Variants of a minibinder against YoeB

The binder covered a loop-rich surface of the bacterial endoribonuclease YoeB: a tyrosine-bearing loop, the aromatic C-terminal tail, a largely hydrophobic patch of strand and the start of a helix. All structures and binding effects described here were computed, not measured.

Target sequence: MRLVWDPSAWEDYTHWQTIDRRVLKRVNTLIDSCLREPFAGIGKPEQLKYGAQGAWSRRITDEHRLVYLVDGDDLVILQARYHY

Starting binder, 93 residues: MEILYYDLKDFEAEVIVDEDKKTAIMHIILKDKGITKKETLEIAFDVYISTKIKLPSASNLERVEVIWRFKGESEGSSKKAIYYPGKIIKEIN

The two are predicted to dock like this:
């Protein structure tokens, strides 16, 4: 799988690089898990409920989610900070 | 300005994206009076994510105004919240 970043997700990722390395490590672990098995594994993977075109989420922390989509051979990271 | 429409089992939505201002207005009409406020905000988040998937220009949004009402009610009964992508939703009543 190729790893693709939505621009806003890349901003979330670089935020973690400067602000909280524990969260960054968790995000990296989740992404590695997604690349091996996008729909199963750590972080309680769940599909978004309301028609978000097959997007999924995994829990980074209580406050933060990794939101992603599998599009062909691409793992697209859509968001890596907050959830709503 | 770009406009997307959603018409799903539980709701209709219209999202008006202004790429230059990095803003959007999301109008949601709920089809089931049993839908809670929490569920409505989940709908808004999922619609925002779907909008980003469909419109790459929506990836730079900084502020989304979310306006919702139940189908059959007047526009004056609408509720409002402000979603700041990558931040916490701030409610405005």

The binder's first helix made most of the contacts. Its Asp46 met the target's Leu48 to Tyr50 loop, while its Phe45, Ile49 and Ile53 together covered the target's Val67, Leu69, Leu78 and Gln79. Every swap was made in the binder, and each mutant was built on and compared with the current lead, the best design up to that point.

In the presence of glutamate in place of Leu8 and proline in place of Ile88, predicted binding appeared enhanced. Position 8, on the first strand, lost its faint contact with the target's Tyr50 and Gly51, while the loop proline still rested against the target's Tyr82. Proline may have stiffened that loop, but neither swap was tested alone. This mutant became the current lead.

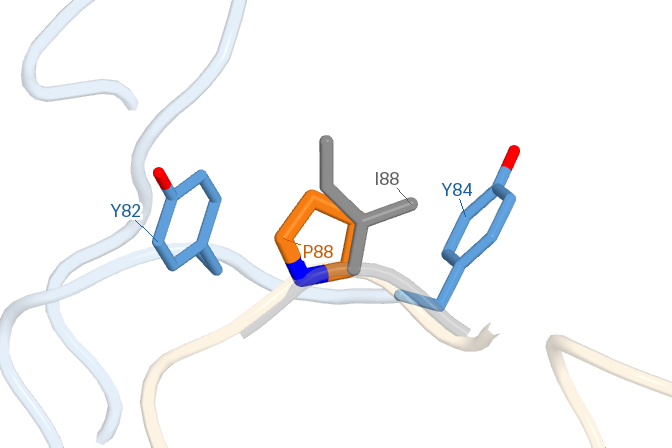
Proline (orange) in place of Ile88 (gray), with the target's Tyr82 and Tyr84 in blue. Only one of the repeated predictions is pictured each time, with dashes for its possible hydrogen bonds; the description keeps to bonds found in a majority of the models.

Should proline be put in place of Asp46 and arginine in place of Lys87, recognition was predicted to deteriorate sharply. Asp46 had hydrogen-bonded to the backbone of the target's Lys49 and Tyr50, whereas Lys87 only grazed the target's Tyr82. The mutant could not be placed reliably, though proline would plausibly forfeit those bonds and distort the helix.

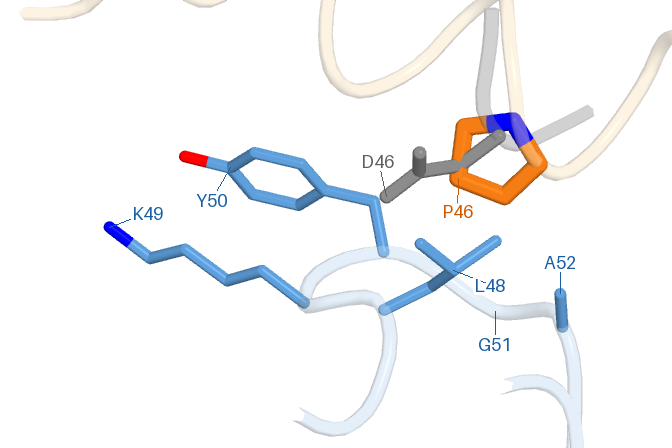
Proline in place of Asp46, laid onto the earlier design's pose beside the target's Leu48 to Ala52.

Next came tyrosine in place of Asn60, and computed binding improved. The asparagine, on the second helix, had no lasting partner, but the tyrosine lay against the target's Pro7. Aromatic rings stack well on proline, which probably explained the gain. The swap was carried forward.

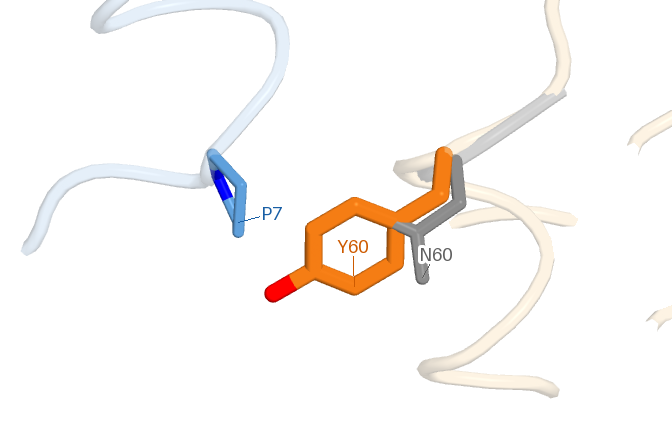
Tyrosine in place of Asn60, with the target's Pro7.

When it came to tyrosine in place of Lys54 and valine in place of Tyr60, predicted binding got worse. Tyr54, on the first helix, added a hydrogen bond to the target's Gln53, but Val60 lost the target's Pro7, and the binder's Ile89 came off the target's Tyr84. Removing the ring at 60 was a likely cost.

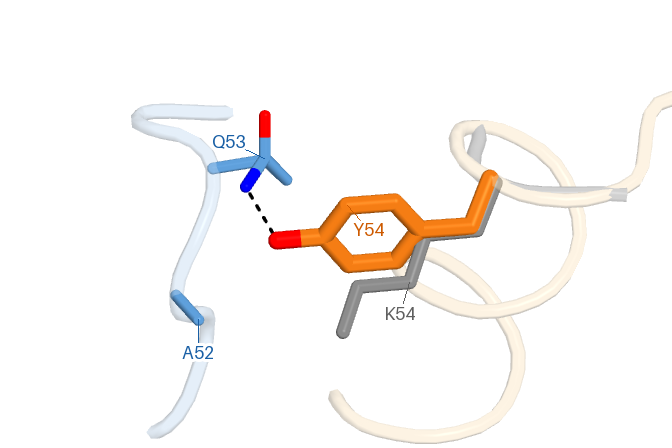
Tyrosine in place of Lys54, with the target's Ala52 and Gln53.

Isoleucine in place of Phe11 appeared detrimental to modelled binding. This second-strand position still touched the target's Tyr50, but the binder's Glu42 no longer did. A branched aliphatic side chain presumably matched the tyrosine less well than a flat ring.

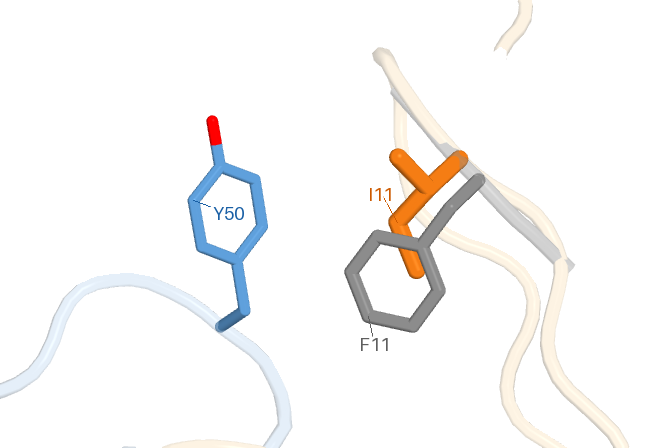
Isoleucine in place of Phe11, with the target's Tyr50.

With phenylalanine in place of Lys38 and glutamine in place of Asp46, the binder was expected to bind less tightly. Both first-helix positions kept their partners, Phe38 against the target's Tyr84 and Gln46 bonded to the target's loop backbone, though the binder's Ile49 left the target's Leu48. Glutamine's extra length or missing charge may have mattered.

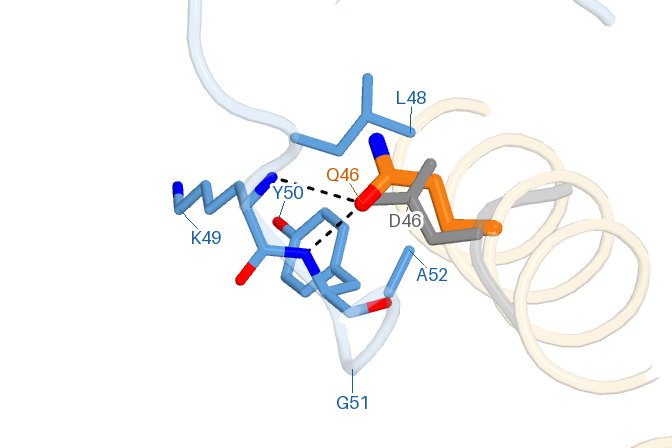
Glutamine in place of Asp46, with the target's Leu48 to Ala52.

In the presence of histidine in place of Lys87, predicted binding appeared unaffected. Lysine had brushed the target's Tyr82, and histidine only skimmed that residue and the neighbouring Arg81, suggesting a peripheral loop position. The current lead stayed.

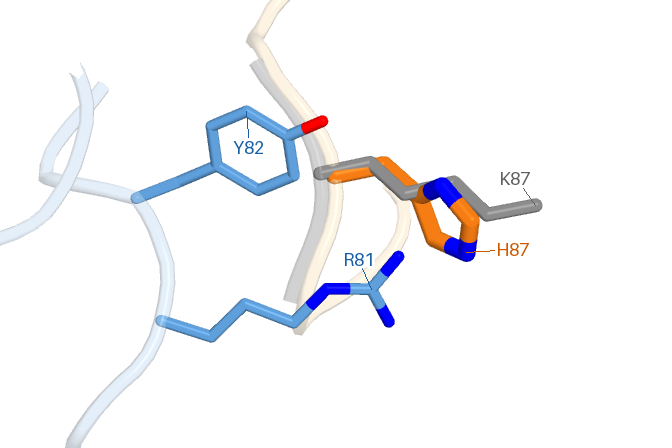
Histidine in place of Lys87, with the target's Arg81 and Tyr82.

Were isoleucine put in place of Asp46 and asparagine in place of Lys54, recognition was predicted to deteriorate greatly. Ile46 still lay against the target's Leu48 and Tyr50 but could not hydrogen-bond to the loop backbone, probably the larger loss. Asn54 scarcely reached the target's Gln53. A new salt bridge from the binder's Glu39 to the target's Lys49 did not compensate.

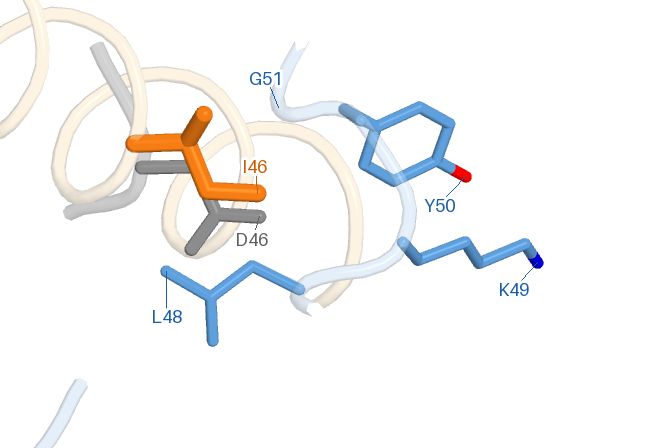
Isoleucine in place of Asp46, with the target's Leu48 to Gly51.

For tyrosine in place of Glu42 and phenylalanine in place of Lys87, the computed consequence was worse binding. Tyr42, on the first helix, met the target's Tyr50 and Tyr84 as glutamate had, and Phe87 stayed marginal. The contacts did not explain the decline.

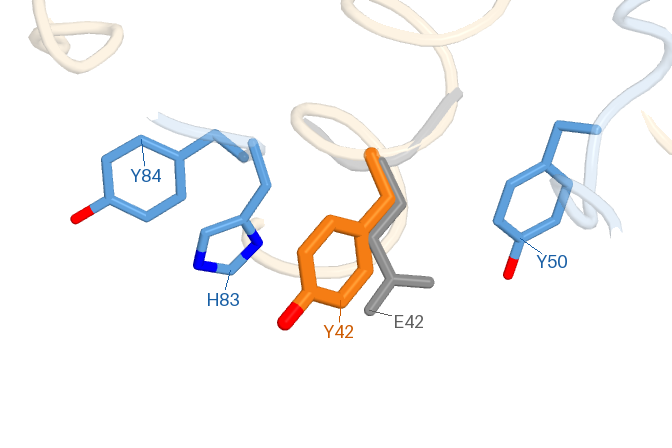
Tyrosine in place of Glu42, with the target's Tyr50, His83 and Tyr84.

As for leucine in place of Glu8 and methionine in place of Lys54, predicted binding got better. The restored leucine lightly touched the target's Tyr50 to Ala52, and methionine made less contact with the target's Gln53 than lysine had. Elsewhere, the binder's Tyr6 and Asp10 settled against the target's Ala52 and Tyr50 respectively, and the binder's Ser50 hydrogen-bonded to that alanine's backbone. Together the swaps may have seated the target's loop better. This became the current lead.

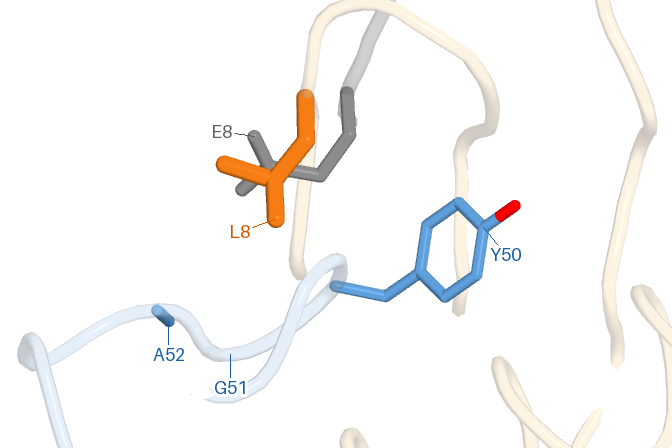
Leucine in place of Glu8, with the target's Tyr50, Gly51 and Ala52.

Tryptophan in place of Ile43, with alanine in place of Lys87, appeared highly detrimental to modelled binding. From the first helix, tryptophan reached the target's Lys49 as well as Tyr50, while Ala87 remained peripheral. The binder's Leu8 and Asp10 gained contacts with that target loop, but its Tyr6 and Glu42 lost theirs, so the bulky ring may have forced a poorer fit.

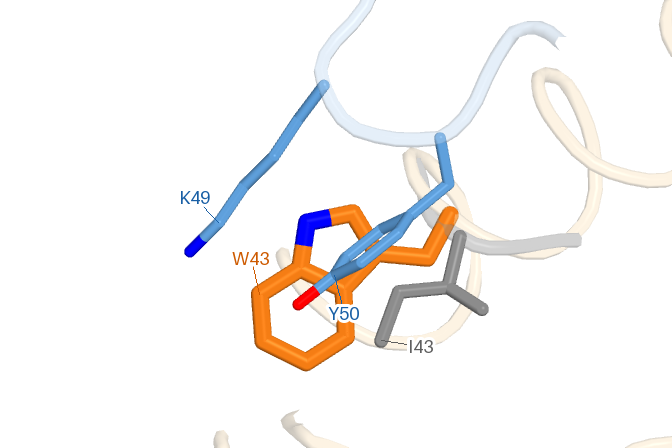
Tryptophan in place of Ile43, with the target's Lys49 and Tyr50.

With tyrosine in place of Ser59, the binder was expected to bind far less tightly. This second-helix position kept its contact with the target's Pro7 but lost its hydrogen bond to the target's Asp6. The binder's Ser50 also lost its backbone bond to the target's Gln53. The site seemed to need a small hydroxyl side chain.

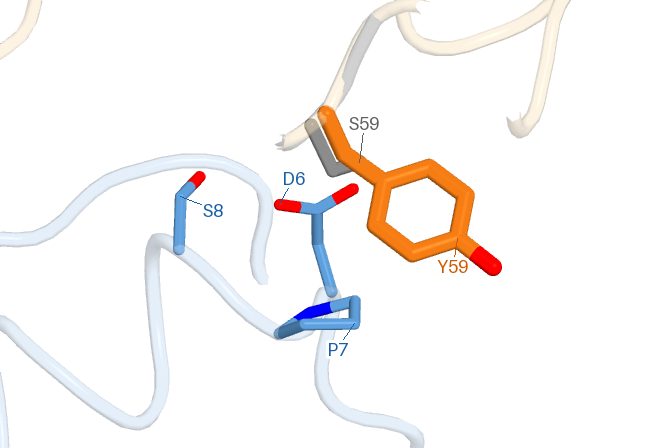
Tyrosine in place of Ser59, with the target's Asp6, Pro7 and Ser8.

In the presence of valine in place of Phe11 and glutamate in place of Asp46, predicted binding appeared greatly diminished. Valine lost the target's Tyr50, and the binder's Tyr6 and Asp10 also came away from that loop. Glu46 kept the backbone bonds, so the missing ring, the longer acid or both could have been responsible.

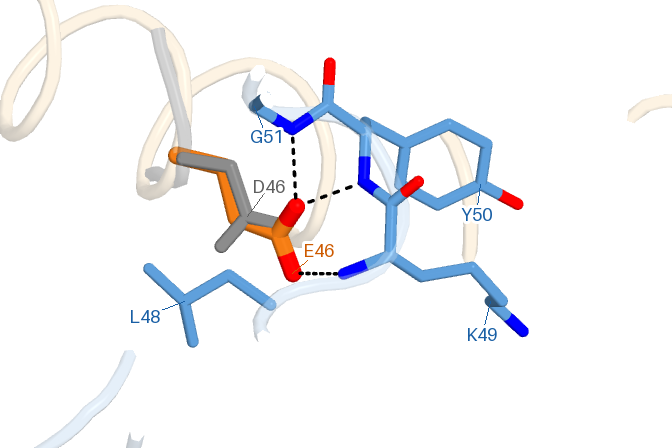
Glutamate in place of Asp46, with the target's Leu48 to Gly51.

Should aspartate be put in place of Glu42 and glutamine in place of Lys87, recognition was predicted to continue essentially unaltered. Asp42 kept the target's Tyr50 but gave up packing and hydrogen bonding to the target's Tyr84, which the binder's Leu41 now touched, perhaps in compensation. Gln87 stayed marginal. Neither swap was kept.

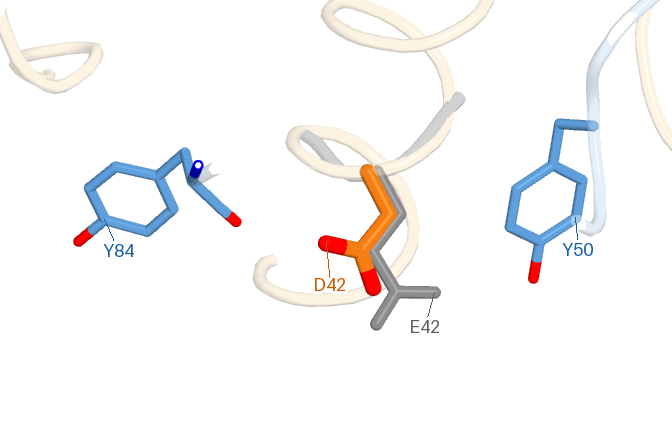
Aspartate in place of Glu42, with the target's Tyr50 and Tyr84.

Then came leucine in place of Lys38 and glutamine in place of Phe45, and computed binding held. Leu38 lost the target's Tyr84. Gln45 gave up the target's Val67 and Gln79 but still touched its His83 and hydrogen-bonded to its Tyr84 backbone, possibly offsetting the lost packing. The current lead was unchanged.

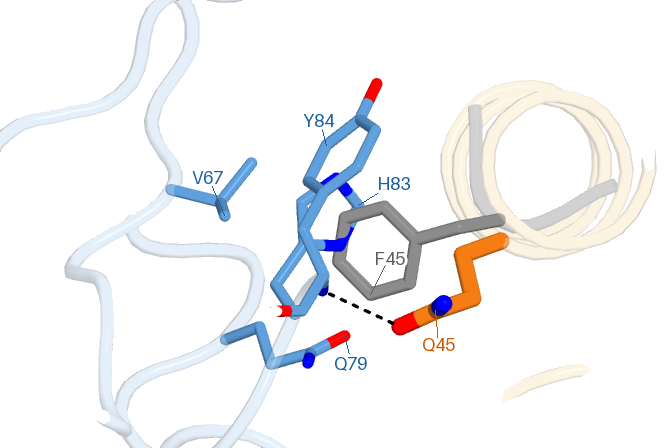
Glutamine in place of Phe45, with the target's Val67, Gln79, His83 and Tyr84.

When it came to isoleucine in place of Phe11 and phenylalanine in place of Ile89, predicted binding got worse. Phe89, in a loop, made fuller contact with the target's Tyr84, but Ile11 and the binder's Asp10 both lost the target's Tyr50. That agreed with the earlier cost of removing Phe11 alone.

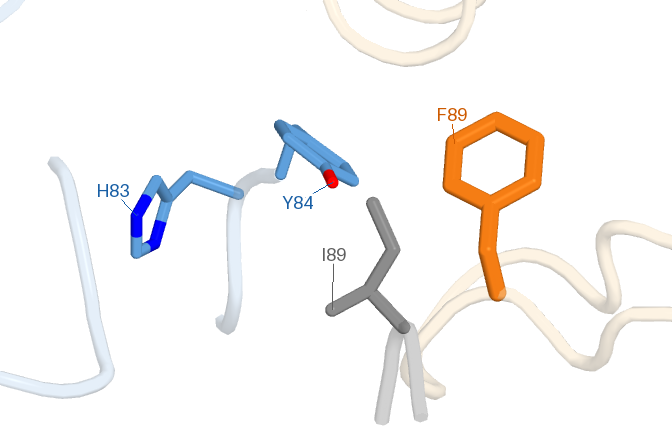
Phenylalanine in place of Ile89, with the target's His83 and Tyr84.

Glutamate in place of Tyr6, with valine in place of Tyr83, appeared severely detrimental to modelled binding. Position 6, on the first strand, lost the target's Ala52. Val83, on the fifth, gained the target's Tyr84 as the binder's Glu42 let go of it. Removing two strand aromatics might also have unsettled the binder's fold.

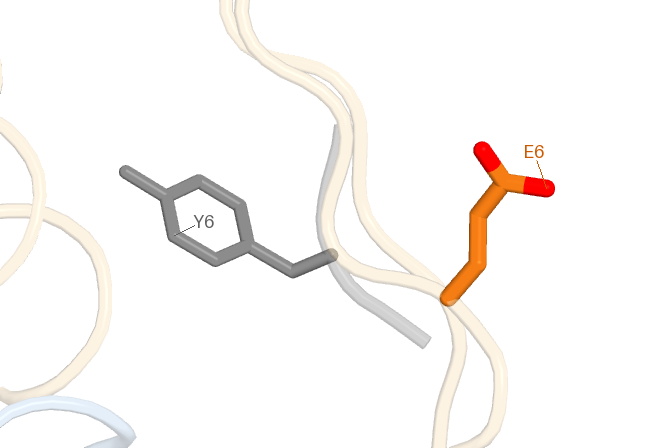
Glutamate in place of Tyr6, with the old binder laid onto the new pose and no target residue near enough to draw.

The best design overall carried methionine in place of Lys54, tyrosine in place of Asn60 and proline in place of Ile88, with Leu8 restored. It was predicted to bind far better than the start.

Final binder: MEILYYDLKDFEAEVIVDEDKKTAIMHIILKDKGITKKETLEIAFDVYISTKIMLPSASYLERVEVIWRFKGESEGSSKKAIYYPGKPIKEIN

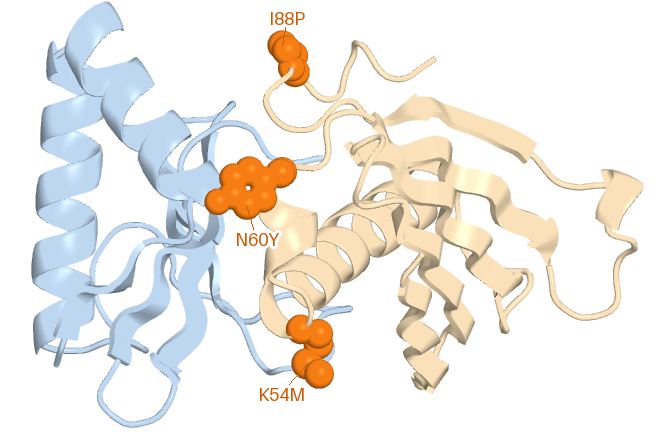
The final complex, with the target pale blue, the binder pale orange and side chains that differ from the start as orange spheres.

The predictions favored a binder that held the target's Tyr50 loop with an aromatic ring at position 11 and a short, backbone-bonding aspartate at 46, although Asp46 was only ever changed alongside another residue. The binder's Tyr6, Ile43 and Ser50 lined the same loop, and its Ile49 and Ile53, never varied, covered the hydrophobic strands. At the target's Asp6 and Pro7, the preference was for a small hydrogen-bonding serine at binder position 59 and an aromatic at 60. Met54 and Pro88 each arrived in a favorable pair, while 87 tolerated histidine or glutamine, and paired swaps allowed aspartate at 42 and glutamine at 45. The predictions argued against replacing Asp46, putting bulky rings at 59 or probably 43, and trading the aromatics at 11 or probably 60 for smaller branched side chains.